Researcher: This site poses a mixed chemical problem. Acidic side chains crowd around exposed aromatic and greasy ones, with a few basic groups at the edges. A binder has to cover the greasy parts without stranding charge, its own or the target's. The target is a 4-vinyl reductase 4VR domain-containing protein from Actinomycetota, and the binder is an antibody Fv. I prefix heavy-chain residues H: and light-chain residues L:, count sequentially along each chain, and leave target residues without a prefix.

Target sequence: MAGEIEILQERLRALSEALAVLDLAGEEVTGRSAPQLMYFAGKDLGMKESARYDCTDDLEQALRWVFPQSQETWKITLWKNKEDDDFWVYDVEDMFVRLLFEQCPIRESCRVSGTKLGGVACQAIHGYAAGILEKVFGRRVDLHTEHMGQDACLVMLKTDLE

Starting binder: VH: EVQLQQSGAELVRPGALVKLSCKASGFKRTNAYRHWVKQRPEQGLEWIGWIRPVDGLTIYDPRFRGKASITADTSSNTAYLQLSSLTSEDAAVYYCATLQLGGSYGLNYWGQGTTLTVSA VL: DIQMTQSPSSLFASLGGKVTITCKASQDIDDFLAWFQHKPGKGPRLLIHYASRLTPGIPSRFSGSGSGRDYSFSISNLEPEDIATYYCLQTNSGKTFGGGTKLEIK

This is the structural model for those sequences.
């Protein structure tokens, strides 16, 4: 038990450091555009992977498919102001819902390696998920981090109104 | 206010075809799925299927393949349930519903039901 | 296809009491289970989704629990308005209702 935890902690540290190197290397090649480019690259990969996913009418089910959720990894819930009746917010041609991302393993990796959240790894994973979600819902899906808090991220899921 | 208004009661003969309608009003998005549910007193509730209005993708419970056909007209925000080759087993109350993506707490709306009677 | 076995098919209970209804799935449904209340002449009413999440506006005396294949739904402090038929619905693969439980209160 204790020996297994120590082994897993060392693996987490090693993987976190490897991700940090990839993040820095990406910035070295593309500069400040690296996160955005990795989002689009992730999305292209997600669209290729989407063939193995069924369709669903339930966003939370779809999110469990693309972000494996457990007691210790990604806890994703819809967020709204208490007084609002609808989670969805409507704009001229778009609509979106806010997602509260808690217990994110990428956040833990950044904490361990001392790197900033919201970089290449976050963007790659968010893009990958968006690509799969486009197949599941049959319409444009984009994920945009609105706020990175101390323990959680607020992420907008945006799609076409029609 | 969001409302699902279903067409009126139907009395049909065996072997006939019927098309039931469900119009959404006050609804701002066309990506909300439309669902159909059958209710018979002794059999309880049965899920028939749903349609994704944006591209017309339909999913049916296997028991209703060949019996039910679900379509939608996005310009009128109306979904339809067509039942063919009617028998006494099809006599039921049919509900339409919107069971929303994860935000369904304020968007879980049901129509009033349409009674279908199949004559002898 | 996923089969749902709901028990019991009917219940009699006293006002202020507590009842528990169970649903068993033929395979793991990963908490994709909802509970509905259905009264004659009205459409079904969603009470609980994702096994344990109470729908806004539903009294806290309604509760759900369970995981895997085995799920439970309870109503405490029973009131006359709770007379209804209750259904579970699995949404993990397709959608399958349980057989229903008719609740009557003395």
């Amino acid at each position: 038990m204790a020996g297994e935890i120590e082994i897993l902690q060392e693996r987490l540290r090693a993987l976190s450091e490897a991700l940090a190197v990839l993040d820095l290397a990406g910035e070295e090649v593309t500069g400040r555009s690296a996160p955005q480019l990795m989002y689009f690259a992730g999305k292209d990969l997600g669209m290729k992977e989407s063939a193995r996913y069924d369709c669903t009418d339930d966003l939370e089910q779809a999110l469990r498919w693309v972000f494996p959720q457990s007691q210790e990894t990604w806890k994703i819930t819809l967020w709204k102001n208490k007084e609002d009746d609808d989670f969805w917010v409507y704009d001229v041609e778009d609509m979106f819902v806010r997602l509260l991302f808690e217990q994110c393993p990428i956040r833990e990796s950044c904490r361990v390696s001392g790197t900033k959240l919201g970089g290449v790894a976050c963007q790659a994973i968010h893009g990958y998920a968006a690509g799969i979600l486009e197949k599941v819902f049959g319409r444009r899906v984009d994920l945009h981090t609105e706020h990175m808090g101390q323990d959680a991220c607020l992420v907008m899921l945006k799609t076409d109104l029609e | 206010e969001v409302q699902l208004q279903q067409s009126g009661a139907e009395l049909v003969r065996p072997g006939a075809l019927v098309k039931l309608s469900c119009k959404a009003s006050g609804f701002k998005r066309t990506n909300a799925y439309r669902h159909w549910v059958k209710q018979r007193p002794e059999q309880g509730l049965e899920w028939i299927g749903w349609i994704r209005p944006v591209d017309g993708l339909t999913i049916y419970d296997p028991r209703f393949r060949g019996k039910a056909s679900i379509t939608a007209d996005t310009s009128s925000n109306t979904a339809y349930l067509q039942l063919s080759s009617l028998t006494s087993e099809d006599a039921a109350v049919y509900y339409c519903a919107t069971l929303q993506l994860g935000g369904s707490y304020g968007l879980n709306y049901w129509g009033q039901g349409t009674t279908l009677t199949v004559s002898a | 296809d996923i089969q749902m076995t709901q028990s019991p098919s009917s219940l009699f209970a006293s006002l202020g009491g507590k009842v528990t209804i169970t649903c068993k799935a033929s395979q793991d449904i990963d908490d994709f289970l909802a509970w509905f209340q259905h009264k004659p002449g009205k459409g079904p009413r969603l009470l609980i989704h994702y096994a344990s999440r109470l729908t806004p506006g539903i009294p806290s005396r309604f509760s759900g629990s369970g995981s895997g294949r085995d799920y439970s739904f309870s109503i405490s402090n029973l009131e006359p308005e709770d007379i209804a038929t209750y259904y579970c619905l699995q949404t993990n693969s397709g959608k399958t209702f349980g057989g229903g439980t008719k609740l009557e209160i003395k």

Modeller: Everything I say about structure or affinity is computed by a structure prediction model, not measured, and real binding may differ.

Researcher: The first mutant pairs H:K28->S in CDR-H1 with L:F32->Y in CDR-L1. H:K28 packs against Y90, and L:F32 lies on Q61 and R64. Do these mutations reduce binding to the target?

Modeller: No, predicted binding holds, and the parent sequence stays as it is. H:S28 only grazes M95, while L:Y32 keeps Q61 and hydrogen-bonds to R64. The pose shifts: the H3 loop gains backbone hydrogen bonds to D58 and E60, but L:R53 loses its salt bridge with E60. Gains and losses probably offset each other.

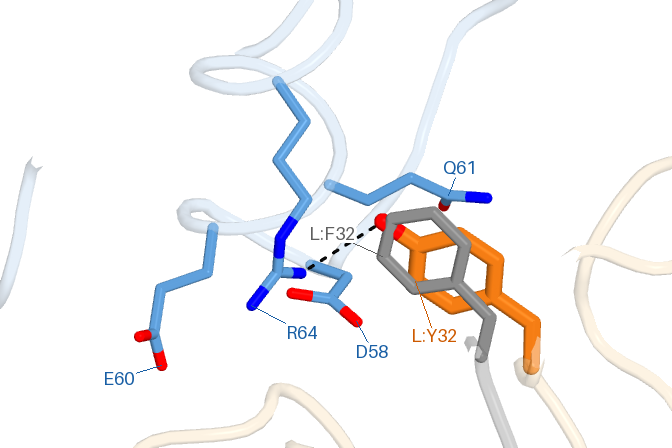
Close-up of L:F32->Y near D58, E60, Q61 and R64, with the old side chain gray, the new one orange and the target's residues blue. Each close-up shows one of several predicted models, with close polar atoms joined by dashes; a bond that most other predictions lack is treated as absent in the text.

Researcher: Next come L:D30->E in CDR-L1 and L:Y50->M in CDR-L2. The backbone of L:D30 hydrogen-bonds to R64, and L:Y50 makes only slight contact with E60. Does the mutant lose or gain affinity relative to the parent sequence?

Modeller: It is predicted to gain affinity, so both mutations carry forward into a new parent sequence. L:E30 keeps the backbone bond and adds a salt bridge with R64, while L:M50 packs against E60. The pose shifts again, bringing H:S104 onto W88 and H:V54 onto G138. The longer acid plausibly reaches the arginine better, though the two mutations can't be credited separately.

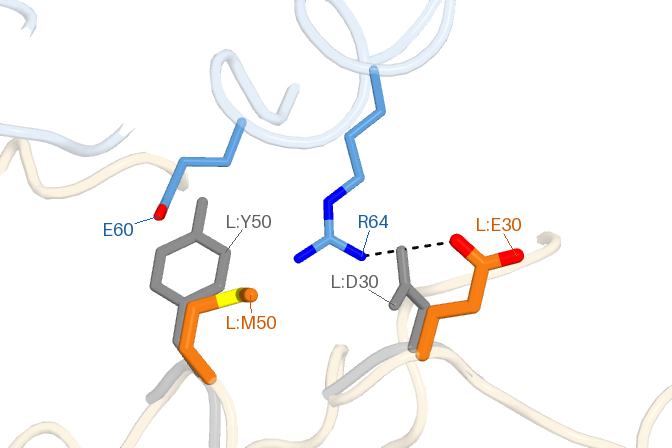
Close-up of L:D30->E and L:Y50->M near E60 and R64, with the old binder laid onto the new pose.

Researcher: Now two CDR-H3 mutations, H:L99->F and H:G102->A. H:L99 lightly touches D57, and the backbone of H:G102 hydrogen-bonds to W88. What do they do to the binder's affinity for the target?

Modeller: They lower it in the prediction, and the parent sequence stands. H:F99 still only brushes D57, and H:A102 loses the bond to W88. The backbone bonds from H:Y105 and H:G106 to D86 disappear too. Added bulk may disturb how this loop sits, but the pair doesn't show which mutation matters.

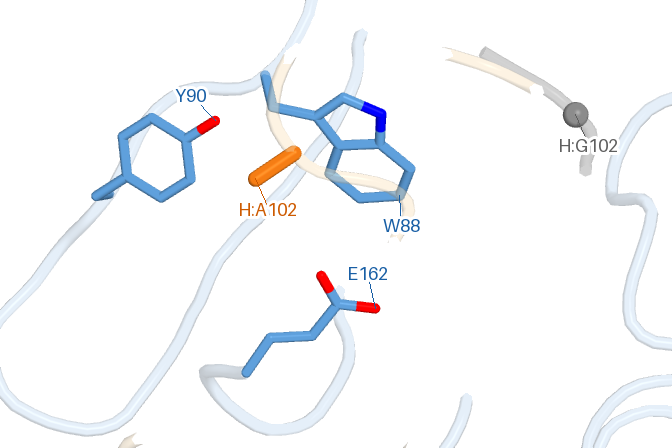
Close-up of H:G102->A near W88, Y90 and E162, with the old binder laid onto the new pose.

Researcher: Further along the same loop are H:G103->T and H:Y105->I. H:G103 has light contacts with L78, D86, F87 and W88. H:Y105 packs on D86 and F87, and its backbone hydrogen-bonds to D86. Is the binder improved?

Modeller: It appears not; predicted binding worsens, and the parent sequence is kept. H:T103 has only light contacts, and H:I105 holds F87 but loses both kinds of contact with D86. H:S104 also comes off W88. Losing the tyrosine's aromatic ring is one likely cost.

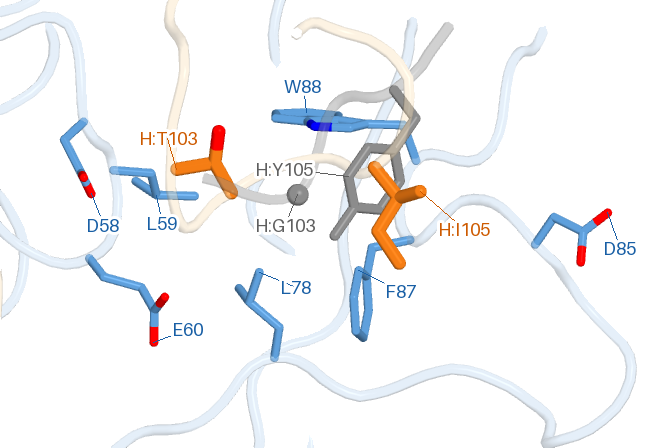
Close-up of H:G103->T and H:Y105->I near D58, L59, E60, L78, D85, F87 and W88.

Researcher: The next mutant joins H:S104->E in CDR-H3 to L:E30->Y in CDR-L1. H:S104 packs on W88 and hydrogen-bonds to Y90, and L:E30 has its salt bridge and backbone bond with R64. Do these reduce binding?

Modeller: Yes, sharply, according to the prediction, so neither is kept. H:E104 moves onto F87, and L:Y30 retains the backbone bond but not the salt bridge. The pose shifts, and H:H35 loses its hydrogen bond to D57. An extra acid beside an acidic surface and a lost charge pair are both plausible causes.

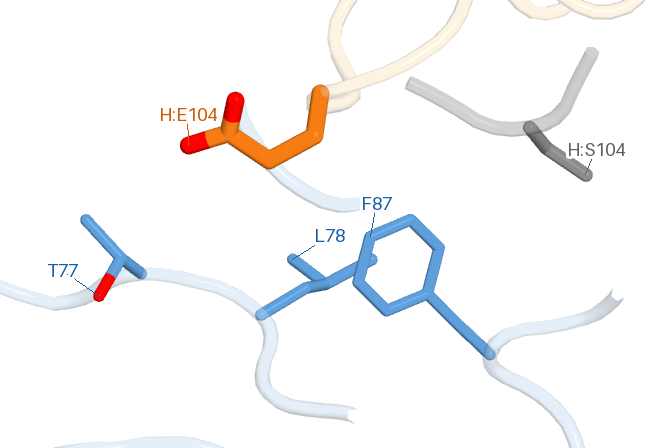
Close-up of H:S104->E near T77, L78 and F87, with the old binder laid onto the new pose.

Researcher: In CDR-H2, take H:R52->D with H:L57->E. The side chain of H:R52 hydrogen-bonds to the backbone of K135 and V136 and packs on F137 and G138. H:L57 packs on C55. Does this mutant lose or gain affinity?

Modeller: It is expected to lose a great deal, and the parent sequence remains. The model can't place this mutant reliably on the target, so there are no new contacts to interpret. A short acid is a poor stand-in for a long basic side chain, which may be part of the reason.

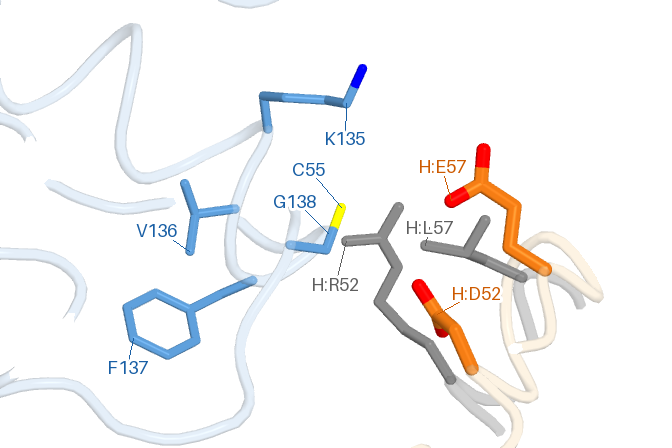
Close-up of H:R52->D and H:L57->E near C55, K135, V136, F137 and G138, with the mutant laid onto the earlier pose.

Researcher: What about H:T30->A in CDR-H1 with H:L101->V in CDR-H3? The backbone of H:T30 hydrogen-bonds to E162. H:L101 shares a backbone-to-backbone bond with D57 and packs on D58. What do they do to affinity?

Modeller: The prediction has them lowering it, so the parent sequence is unchanged. H:A30 merely grazes E162, and H:V101 has no lasting contact. H:G102 and H:S104 also lose their contacts with W88, despite new packing by H:R29 on M95. The smaller valine may fill its place less well, though H:T30->A could contribute.

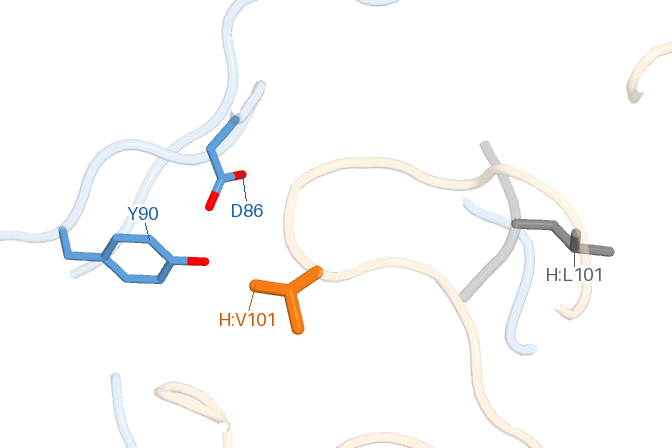
Close-up of H:L101->V near D86 and Y90, with the old binder laid onto the new pose.

Researcher: Back in CDR-H3, H:Y105->A comes with H:L107->Y. H:Y105 covers D86 and F87 and has its backbone bond to D86, while H:L107 packs on Y90 and M95. Is the binder improved?

Modeller: It appears not; the mutant is predicted to bind less well and is set aside. H:A105 touches nothing consistently. H:Y107 stays on Y90 but trades M95 for E162, and H:G106 loses its backbone bond to D86. Alanine has no ring to cover F87, a likely part of the loss.

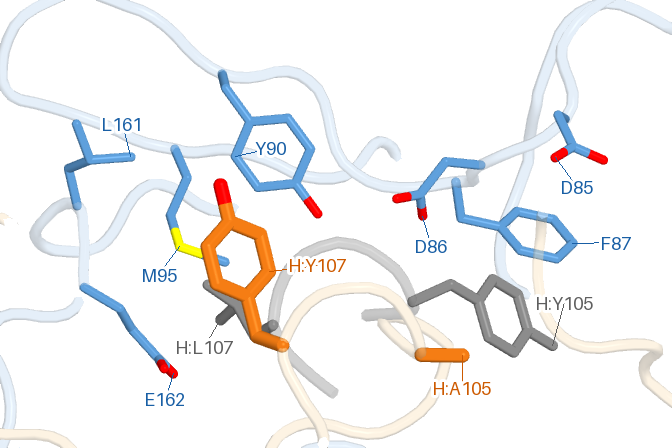
Close-up of H:Y105->A and H:L107->Y near D85, D86, F87, Y90, M95, L161 and E162.

Researcher: Consider H:L99->I in CDR-H3 and L:R53->I in CDR-L2. H:L99 has only that light touch on D57, whereas L:R53 forms a salt bridge with E60 and packs on F87. Do they reduce binding?

Modeller: Yes, the predicted drop is large, and the parent sequence stays. The mutant has no reliable placement, so its contacts can't be read. Isoleucine carries no charge to pair with E60, which makes L:R53->I a reasonable suspect, but not a proven one.

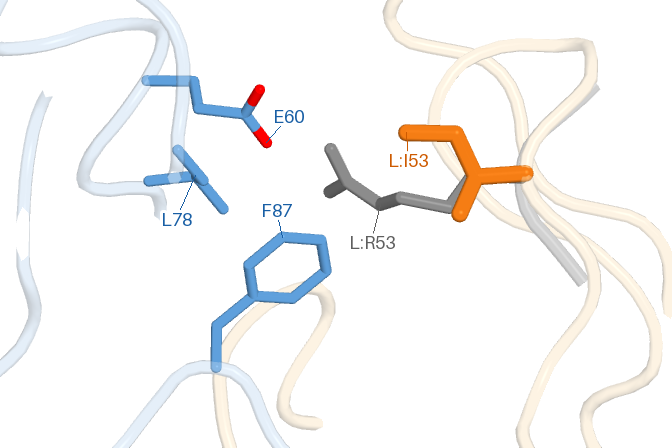
Close-up of L:R53->I near E60, L78 and F87, with the mutant laid onto the earlier pose.

Researcher: Now H:S104->A, with L:H49->R in the light-chain framework. H:S104 packs on W88 and bonds to Y90; L:H49 hydrogen-bonds to D58. Does the mutant lose or gain affinity?

Modeller: It loses affinity in the prediction, and neither mutation is adopted. H:A104 still covers W88 but drops the bond to Y90, since alanine has no hydroxyl to offer. L:R49 gives up D58 for a faint touch on D86. H:Y105 also lets go of D86 and F87.

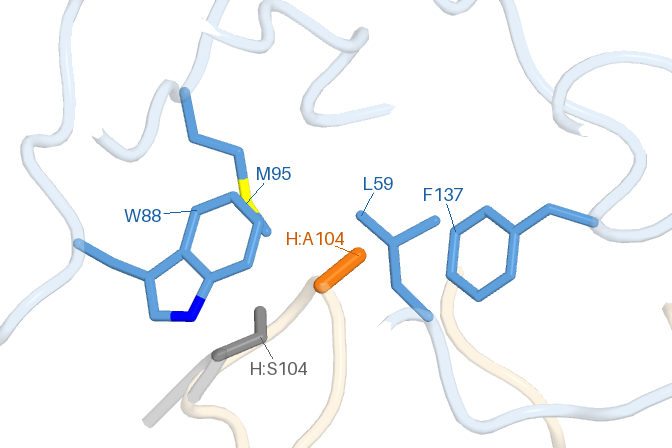
Close-up of H:S104->A near L59, W88, M95 and F137, with the old binder laid onto the new pose.

Researcher: The same serine changes again in H:S104->V, alongside L:R53->L. The old contacts are W88 and Y90 for H:S104, and E60 and F87 for L:R53. What does this pair do to affinity?

Modeller: It lowers it severely, by prediction, leaving the parent sequence in place. Again no trustworthy pose emerges. Both new side chains are purely greasy, so the hydrogen bond to Y90 and the charge pair with E60 can't be replaced in kind.

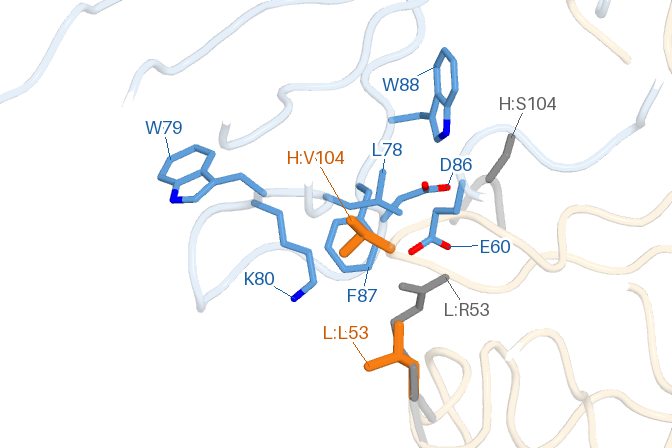
Close-up of H:S104->V and L:R53->L near E60, L78, W79, K80, D86, F87 and W88, with the mutant laid onto the earlier pose.

Researcher: Two tyrosines come next, H:K28->Y in CDR-H1 and H:R52->Y in CDR-H2. In this parent sequence H:K28 just brushes E162, while H:R52 grips the backbone of K135 and V136 and packs on F137 and G138. Is the binder improved?

Modeller: It appears not; predicted binding falls steeply, and the parent sequence holds its place. The mutant isn't placed with confidence. Tyrosine can pack, but it lacks arginine's positive charge and reach, which may matter at H:52.

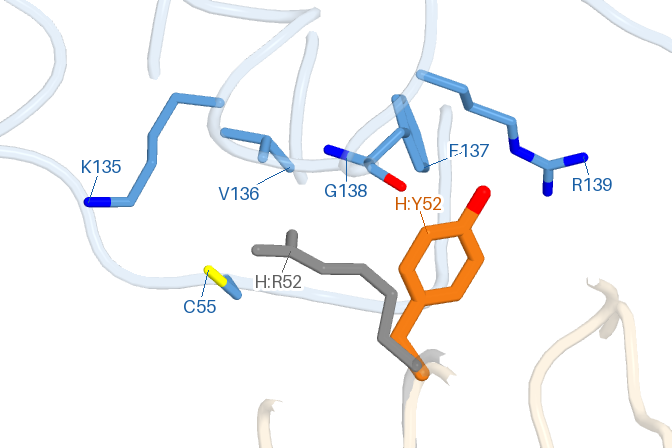
Close-up of H:R52->Y near C55, K135, V136, F137, G138 and R139, with the mutant laid onto the earlier pose.

Researcher: Then H:V54->S in CDR-H2 and H:Q100->E in CDR-H3. H:V54 packs on G138, and H:Q100 hydrogen-bonds to R139. Do they reduce binding?

Modeller: No, binding is predicted to hold, so the parent sequence isn't replaced. H:S54 has only light contact with F137 and G138, and H:E100 leaves R139 for faint touches on D57 and W88. Three H3 backbone bonds vanish, but H:K28 reaches Y90, H:R29 reaches M95 and H:N31 bonds to the backbone of L161. Those gains may compensate. Why the acid doesn't pair with R139 isn't clear from the contacts.

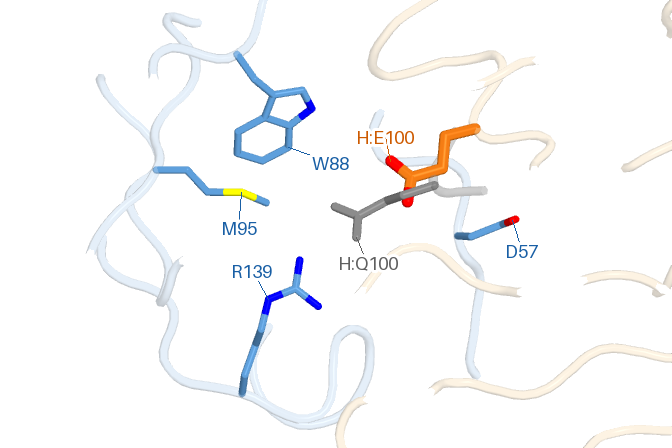
Close-up of H:Q100->E near D57, W88, M95 and R139.

Researcher: H:G103->P and H:L107->F both fall in CDR-H3. H:G103 lightly touches L78, D86, F87 and W88, and H:L107 packs on Y90 and M95. Does the mutant lose or gain affinity?

Modeller: It is modelled as losing affinity, and the parent sequence stays. H:P103 actually packs on E60, L78 and F87, but H:F107 finds no stable partner. The backbone bonds from H:G102, H:Y105 and H:G106 go as well. Proline is rigid where glycine is flexible, so a strained loop is one possible reason.

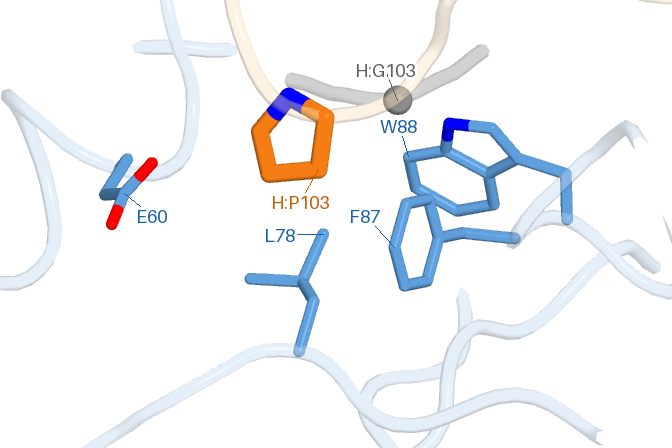
Close-up of H:G103->P near E60, L78, F87 and W88.

Researcher: Now H:R29->F in CDR-H1 with L:H49->T in the light-chain framework. H:R29 packs on L161, and L:H49 hydrogen-bonds to D58. What do they do to affinity?

Modeller: They raise it in the prediction, and both enter the new parent sequence. H:F29 packs on Y90 as well as L161, while L:T49 has no steady contact with the target. An aromatic ring suits that greasy, aromatic spot, a likely source of the gain. The effect of losing the D58 bond can't be separated out.

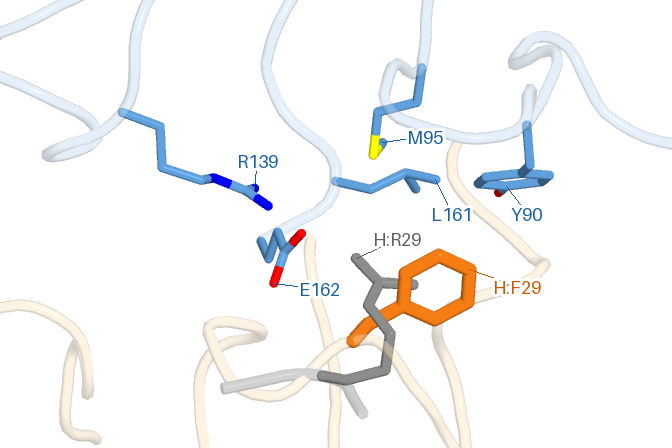
Close-up of H:R29->F near Y90, M95, R139, L161 and E162.

Researcher: Against that parent sequence, H:G103->D comes with L:T49->H, which restores the starting histidine. H:G103 has its usual light contacts with L78, D86, F87 and W88, and L:T49 has none that last. Is the binder improved?

Modeller: It appears not; predicted binding is far worse, and L:T49 remains. H:D103 sits near E60, like charge facing like charge, a plausible cause. L:H49 doesn't regain a steady contact. Elsewhere H:F29 leaves L161, and H:R52 loses its bond to the backbone of V136.

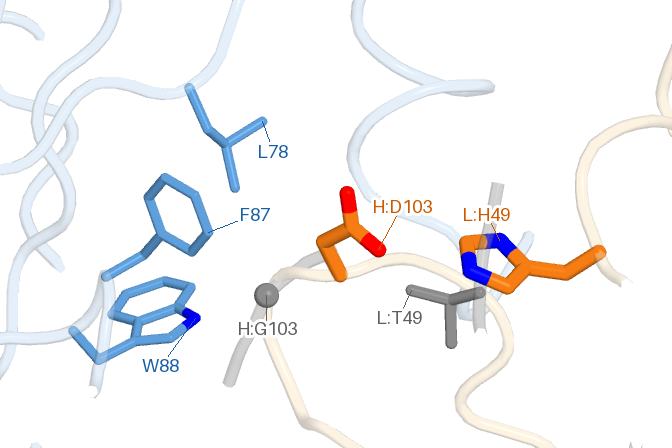
Close-up of H:G103->D and L:T49->H near L78, F87 and W88.

Researcher: On the light chain, try L:P56->G in CDR-L2 and L:N92->L in CDR-L3. L:P56 packs on D85, and the backbone of L:N92 hydrogen-bonds to Q61. Do they reduce binding?

Modeller: Yes, they are predicted to reduce it, so the parent sequence is retained. L:G56 barely meets D85, though L:L92 keeps its backbone bond. Other losses are on the heavy chain, including H:Q100 with R139 and H:L107 with M95. The local contacts explain the result only in part.

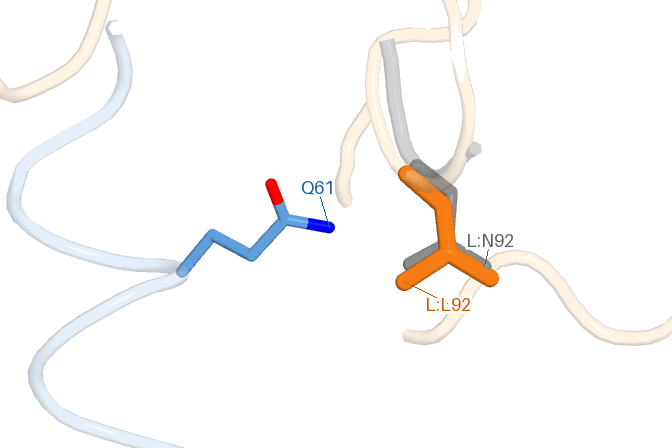
Close-up of L:N92->L near Q61.

Researcher: Which sequence is the overall best, then?

Modeller: The parent sequence that carries L:D30->E, L:Y50->M, H:R29->F and L:H49->T. It is predicted to bind far better than the starting binder, with a confidently modelled interface.

Final binder: VH: EVQLQQSGAELVRPGALVKLSCKASGFKFTNAYRHWVKQRPEQGLEWIGWIRPVDGLTIYDPRFRGKASITADTSSNTAYLQLSSLTSEDAAVYYCATLQLGGSYGLNYWGQGTTLTVSA VL: DIQMTQSPSSLFASLGGKVTITCKASQDIEDFLAWFQHKPGKGPRLLITMASRLTPGIPSRFSGSGSGRDYSFSISNLEPEDIATYYCLQTNSGKTFGGGTKLEIK

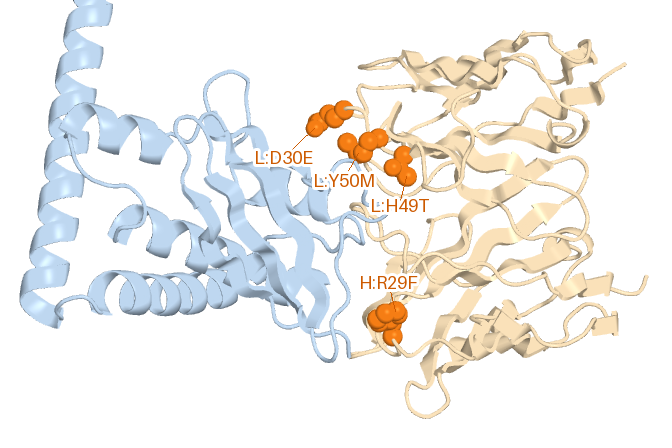
The whole final complex, with the target pale blue, the binder pale orange and the side chains that differ from the start shown as orange spheres.

Researcher: What does this target want from a binder?

Modeller: The predictions favor charge placed opposite its partner. H:52 wants arginine, for the backbone of K135 and V136; aspartate and tyrosine both come with large losses. L:53 also wants arginine, to pair with E60, and both greasy replacements accompany large losses. L:30 favors glutamate facing R64. Each of these mutations was paired with another, so the evidence is consistent rather than isolated.

The greasy side chains have their places too. H:29 favors phenylalanine against Y90 and L161, H:105 tyrosine over F87, and H:107 leucine against Y90 and M95. H:104 suits small, polar serine between W88 and Y90, since alanine, valine and glutamate all appear in weaker mutants. H:102 and H:103 seem best left as glycine, where the loop's backbone meets the target.

Some positions look more forgiving: H:K28->S with L:F32->Y, and H:V54->S with H:Q100->E, leave predicted affinity about level. The main thing to avoid is a new acid facing the acidic patch. H:E104 and H:D103 both appear in mutants with steep predicted losses, although H:E100 shows that not every added acid is costly.